# A minibinder against a DUF3800 domain-containing protein

The binder covered a two-part surface on its target, a DUF3800 domain-containing protein. One part was a helical face where basic side chains stood among methionine and phenylalanine. The other was a loop of glycines and isoleucines that ran into a strand.

Target sequence: MYLLYLDDSGNSNDASQRYFVLAGLSVFERQGHWLSEQLDAIAARFNPADPSSVELHGSPMLTGSKFWRSVPRSDRIQAIRDALGVFAVSHRDNRAFGVAVQKEAISPRDAVDYAFEQISSRFDHYLMRLFKSGNPQRGLMILDKSTREAAIQNLAIDFKNNGHSFGKLRNMAEVPVFLDSRNSRLVQLADLIAYAIFQKFERDQSFLFDIFASRFDSSGGIIHGLHVYDRPATP

Starting binder sequence: MALTREQAREFIELVGRRRGPRSLQDPENFNPGFTEEEANEERADTLYRNALGGQFSLESILRYVLPEDREIVREAWEEFRRR

Computed backbone of the complex, before any changes:
Amino acid sequence: MYLLYLDDSGNSNDASQRYFVLAGLSVFERQGHWLSEQLDAIAARFNPADPSSVELHGSPMLTGSKFWRSVPRSDRIQAIRDALGVFAVSHRDNRAFGVAVQKEAISPRDAVDYAFEQISSRFDHYLMRLFKSGNPQRGLMILDKSTREAAIQNLAIDFKNNGHSFGKLRNMAEVPVFLDSRNSRLVQLADLIAYAIFQKFERDQSFLFDIFASRFDSSGGIIHGLHVYDRPATP
Amino acid sequence: MALTREQAREFIELVGRRRGPRSLQDPENFNPGFTEEEANEERADTLYRNALGGQFSLESILRYVLPEDREIVREAWEEFRRR
């Protein structure tokens, strides 16, 4: 079974932000423990007595808010880089998936619904590629807890039964599951991935994105795991 | 892993016709092994999906091509555009 851990970035009604991002990583069921142990070791640097009290979270770490207010900027940034670096050197089957949507460009369609359609169908396509290569696998999508839990589960049911714009979801084991990010290092890593993608497209800052960019699902020279829905600003 | 010129010509043609290929979305057509034809249809399907809501352009295609394959894809695109 492959587990797709997802989180969002730029998910606000904030008109000052142009992009919404839904992104994260796919891991084979046997490969998640090593990633979690490496992320725990990073968190332990900031509270050795209780590493579980340290949530890895891209925006607070970069900006120096909440818990991170007392941590020097160089240490916060290095922790983000190390966490993304752990993913980048992890098992070869671990893959990034990400969708960045310019909200004005997709209007009047809901950016969250569009991003979920794109990412769920690309994950399903990856599982279909595994099936055709003699490795039949089911997938499970695991998201950070949100107010949209029921809406996302209903979209997944609809895509399974009635289809999405590109086919049907055929390889899911169950409806999307929602976890508290405080309890999952892999949901926290998905946050860092989504934040890095948001920094690239919203703020033209690639230094975090470039750490793991080679991990986007790809086959035959084409990147399948990344989608950017925007319009050219000028002709 | 590297694209051939023939593979690049074929998937550019598929995308340029605005027909999504019959992709890996149909499990009833299971065939053990992933053929070069199926791989090329997968390439075209991804680029077609990524072109939705925008124009099909070299820049938008190369965004989703691995760095080592960009030159041969650029050549195929330029050849297609001369037609």

The binder had 83 residues, so every residue numbered above 100 here belongs to the target. Its second helix bridged the two parts, with E42 against target R129 and with R43 and T46 against target I222. The preceding binder loop lay along the helical face, while R63, Y64 and L66 met the target's loop and strand. All structures and binding changes came from a computational model, and none was measured. Each step was compared with the baseline, the best design up to that point.

## R63W and D69N

Checked in silico, R63W with D69N looked like a downgrade. In the binder's third helix, R63 had rested on target V228 and formed a salt bridge with D230, while D69, in the fourth, only grazed G221. The variant could not be placed reliably. Tryptophan cannot supply the ion pair, which may have mattered, but neither substitution was tested alone, and both were dropped.

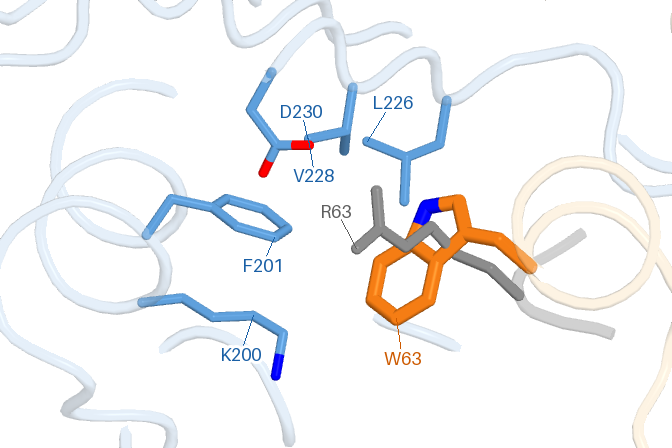
R63W near target F201, V228 and D230, with the old side chain in gray, the new one in orange and target residues in blue. Dashes in these pictures mark polar contacts in a single prediction; the text follows the consensus of the predictions, so the two can differ.

## T46S and L52I

T46S with L52I was computed to be a probable impairment. Binder T46 had nestled against target I222 and H224 and hydrogen-bonded to the histidine, whereas loop residue L52 scarcely reached Y229. No dependable pose emerged. Serine keeps the hydroxyl but lacks threonine's methyl, so poorer packing is plausible, although L52I may share the blame. The baseline stood.

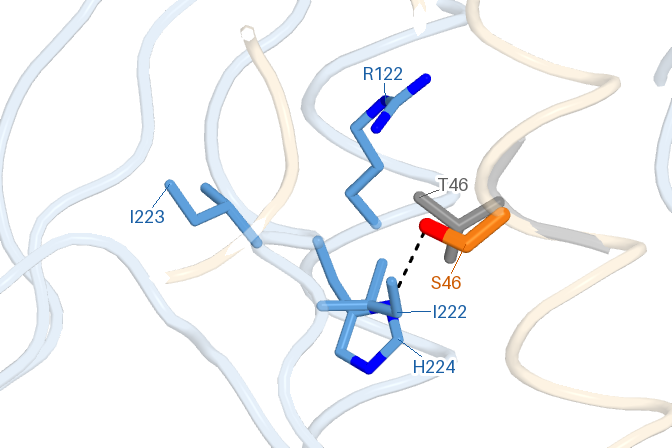
T46S beside target R122, I222 and H224.

## N50D

The binder with N50D was expected to bind far less avidly than the baseline. From the second helix, N50 had hydrogen-bonded to target R122 and H227, and the variant's placement was uncertain. A carboxylate might seem welcome beside arginine, but aspartate loses the amide's hydrogen-bond donor and costs more to strip of water. Either effect could explain the result. Asparagine stayed.

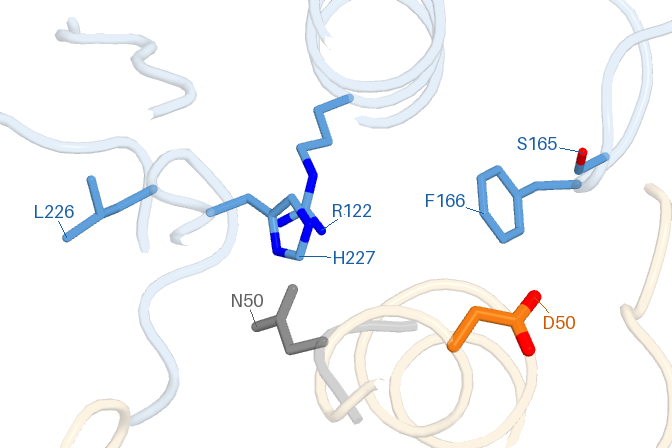
N50D, overlaid on the earlier design's pose, near target R122, F166 and H227.

## T46V and G53K

In silico, T46V with G53K looked like a severe downgrade. Valine has nearly the shape of threonine but cannot make its hydrogen bond to target H224. Binder G53 had no lasting target contact, yet lysine there would add charge and restrict the loop backbone. With no trustworthy pose, the two effects could not be separated, and neither substitution was kept.

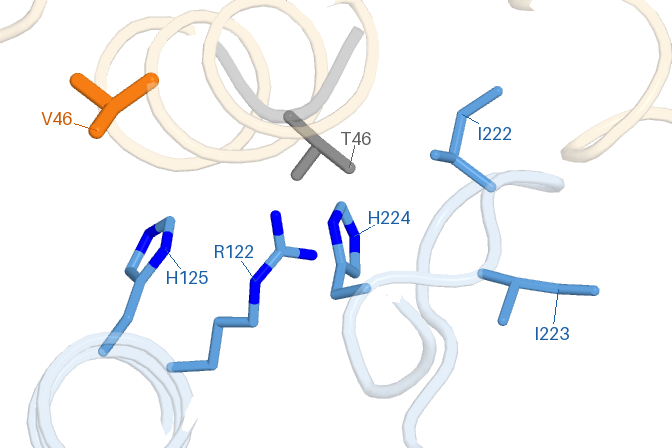
T46V, overlaid on the earlier design's pose, among target H125, I222 and H224.

## V65L

V65L was modelled as a probable impairment, and a large one. Binder V65 had only brushed target G221 and I222, and the variant found no convincing pose, so direct contacts did not explain the loss. Its neighbours Y64 and L66 both made backbone hydrogen bonds to the target, and a longer side chain between them may have shifted that segment. Valine was retained.

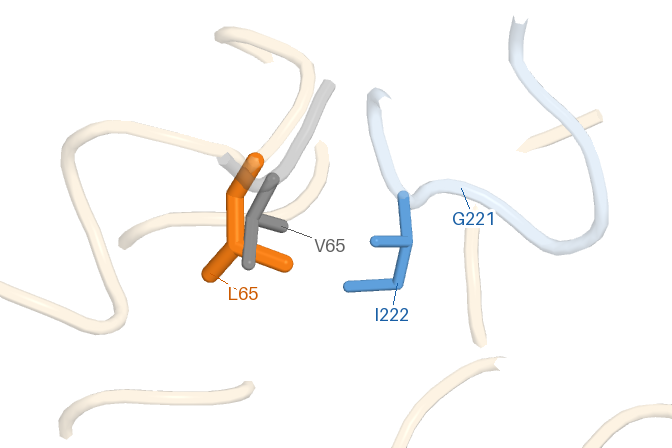
V65L next to target G221 and I222.

## L52H

With L52H, the binder was predicted to bind more avidly than the baseline. Where leucine had hardly met target Y229, histidine lay against it and hydrogen-bonded to the backbone of D230. A flat, polar ring probably suited a site offering both an aromatic side chain and an available peptide group. Elsewhere, binder F30 replaced P27 against target M128. L52H entered the baseline.

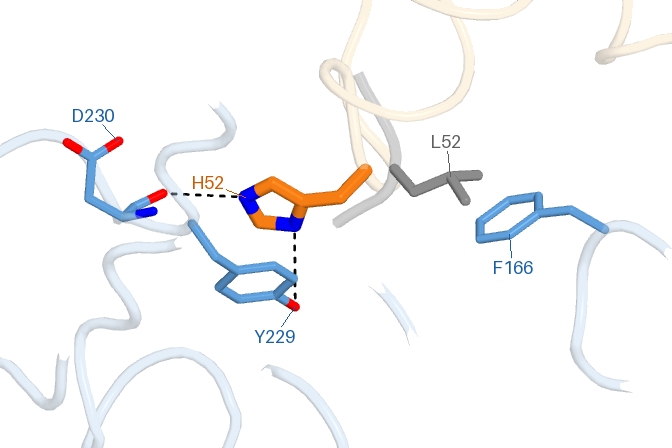
L52H with target F166, Y229 and D230.

## E42A

A computational check of E42A pointed to a steep downgrade. In the baseline, binder E42 formed a salt bridge with target R129 and leaned on H224. The variant could not be positioned with confidence. Alanine removes both the charge and most of the side chain, so this step could not show which mattered. The substitution was discarded.

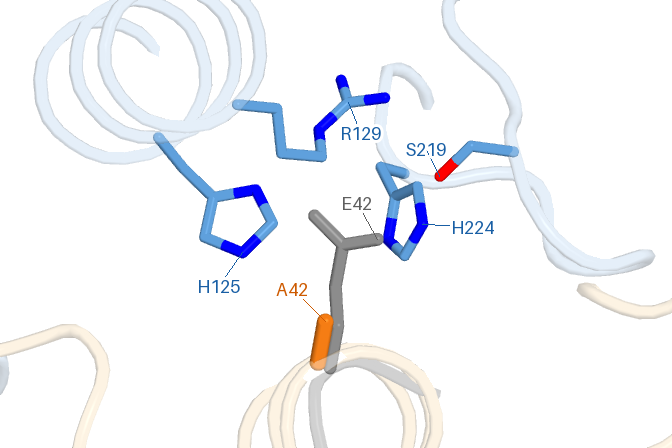
E42A facing target H125, R129 and H224.

## R43K and L66F

The prediction for R43K with L66F was a probable impairment. Binder K43 still touched target G220 and I222 but lost arginine's hydrogen bond to the G220 backbone. Binder F66 kept I223 and reached S214 and S218, but gave up both the packing and the backbone hydrogen bond with G221. Binder L47 gained contact with I222, while T46 lost it and L3 left G220. The new contacts apparently did not repay a looser hold on the glycine loop, and the pair was dropped.

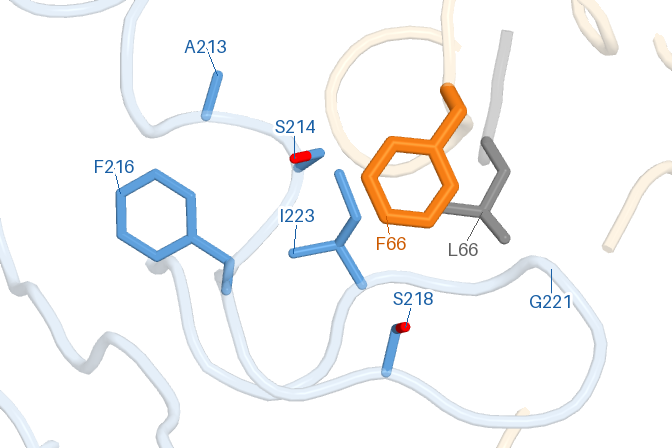
L66F among target S214, S218, G221 and I223.

## I72V

The binder with I72V was expected to bind about as avidly as the baseline. Neither side chain at this fourth-helix position made a persistent target contact, which probably explains why losing one carbon mattered little. Isoleucine remained.

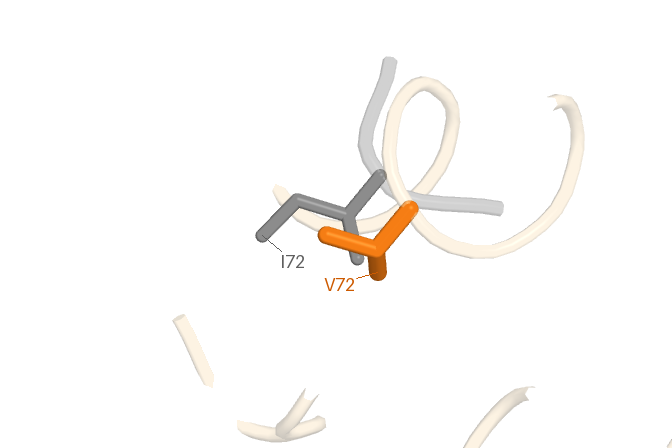
I72V, with no target residue close enough to be drawn.

## R43E

Examined in silico, R43E looked like a major downgrade. Binder R43 had lain along target G220 and I222 and hydrogen-bonded to the glycine's backbone. No reliable pose was found for the variant. Glutamate is shorter, oppositely charged and unable to donate to a backbone carbonyl, any of which could have hurt. Arginine stayed.

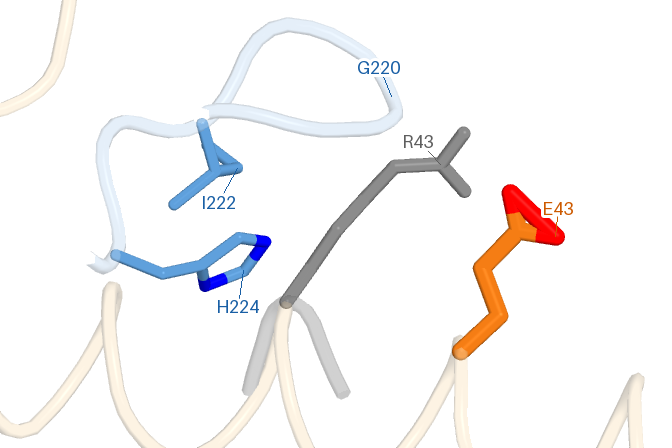
R43E, overlaid on the earlier design's pose, near target G220, I222 and H224.

## Q25F and P32L

Q25F with P32L was computed to be a probable improvement. Both sat in the binder loop along the target's helical face. Q25 had hydrogen-bonded to target D124, whereas F25 settled against M128 and K132. P32 had made no stable contact, but L32 reached F131, and binder G33 gained a backbone hydrogen bond to K132. Covering more nonpolar surface is the likely explanation, though neither substitution can be credited alone. Both were carried forward.

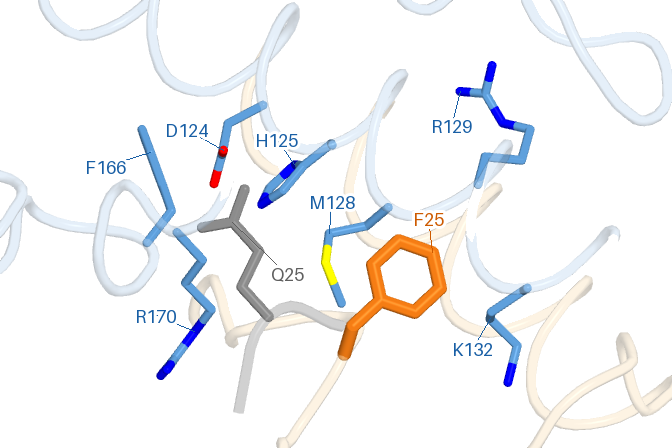
Q25F alongside target D124, H125, M128 and K132.

## R43L

With R43L, the binder was predicted to bind much less avidly than the baseline. Leucine might in principle have suited target I222, but it could not reproduce arginine's reach or its hydrogen bond to G220, and the variant had no well-defined placement. All three replacements tried here lacked that bond or the means to make it, which suggests that it mattered. The baseline was unchanged.

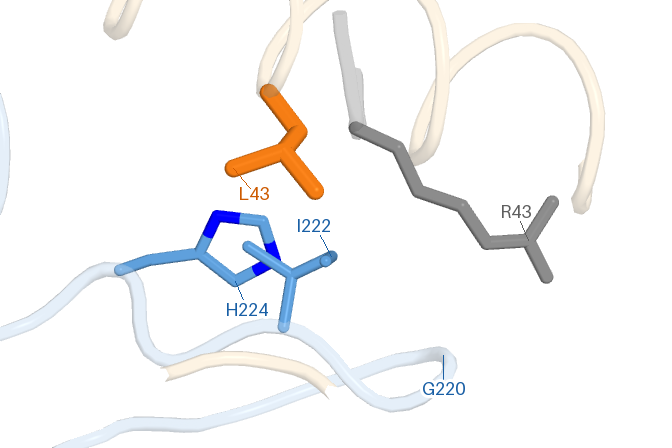
R43L, overlaid on the earlier design's pose, beside target G220, I222 and H224.

## Y64N

Checked in silico, Y64N looked like an upgrade. In the binder's third helix, Y64 had rested on target L226 and hydrogen-bonded to the V228 backbone. N64 preserved the main-chain hydrogen bond with I223 and used its side chain to bond to the backbone of I223 and L226. A short amide apparently matched these peptide groups better than a large ring.

Farther away, binder P21 met target S165, E42 packed against R129, and R49 bonded to Q118, while the hydrogen bonds from G33 to K132 and from N50 to R122 were lost. Y64N joined the baseline.

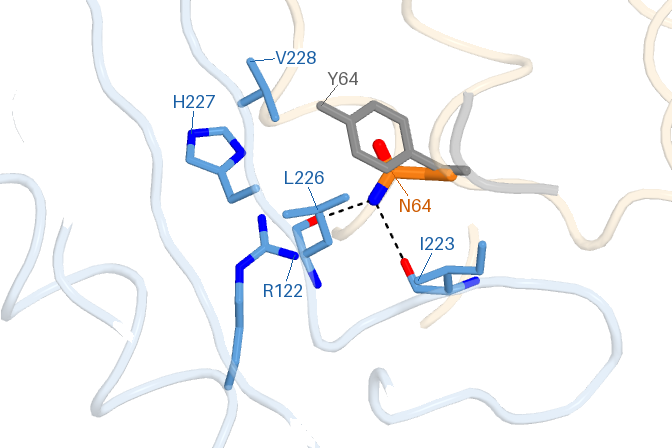
Y64N with target I223, L226 and V228.

## E42Y and G54S

E42Y with G54S was modelled as a probable impairment of large size. Binder Y42 touched target H125 and R129 but lost glutamate's salt bridge and its contact with H224. Binder L24 and F25 both came away from H125, and R49 lost its bond to Q118, suggesting that the ring crowded its neighbours. S54 only skimmed Y229 and R231, where glycine had made no regular contact, but it may also have strained the binder's loop. Neither was kept.

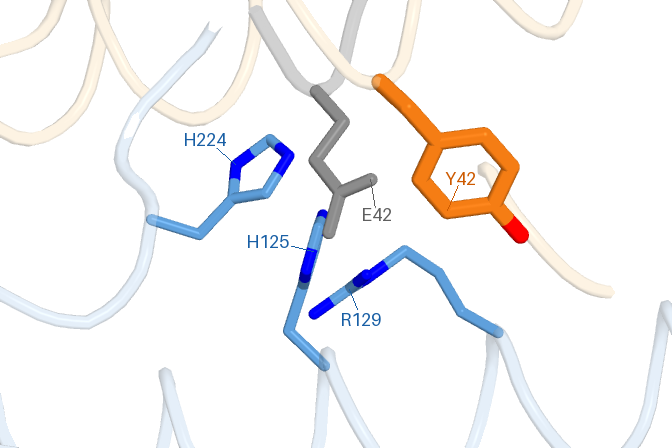
E42Y against target H125, R129 and H224.

## E42L

The binder with E42L was expected to bind about as avidly as the baseline. Leucine gave up the salt bridge but lay against target H125, R129 and H224. Read beside the alanine and tyrosine variants, this suggested that a medium-sized side chain filling the site mattered more than charge alone. Glutamate was retained.

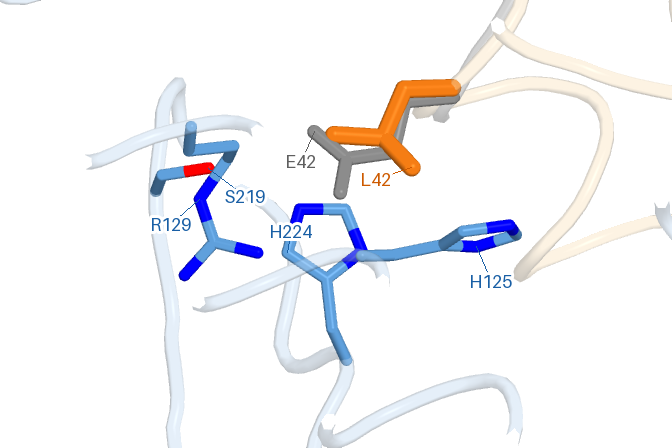
E42L among target H125, R129 and H224.

## The resulting design

The best design carried Q25F, P32L, L52H and Y64N. It was predicted to bind far better than the starting binder, and its interface was modelled with confidence.

Final binder sequence: MALTREQAREFIELVGRRRGPRSLFDPENFNLGFTEEEANEERADTLYRNAHGGQFSLESILRNVLPEDREIVREAWEEFRRR

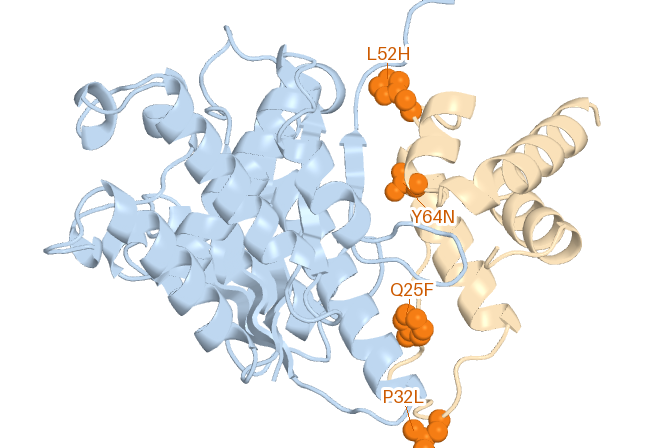
The whole final complex, with the target in pale blue, the binder in pale orange and the side chains that differ from the start as orange spheres.

## What this target wanted from a binder

Along the target's loop and strand, the predictions favored hydrogen bonds to backbone. Arginine at binder position 43 served G220, a small amide at 64 served I223 and L226, and the main chain of L66 served G221. Binder F11, R43 and T46 covered target I222, with the threonine also bonding to H224, and histidine at 52 paired with Y229.

On the helical face, they favored nonpolar residues at binder positions 25 and 32, taken together, although only F25 retained clear contacts in the final model. Position 42 did best with a medium-sized side chain, glutamate or leucine, against target R129 and H224.

The predictions argued against alanine at 42, glutamate or leucine at 43, aspartate at 50 and leucine at 65. Replacing T46 or placing large aromatics at 42, 63 or 66 also fared poorly, but those warnings are less certain because each came with a second substitution.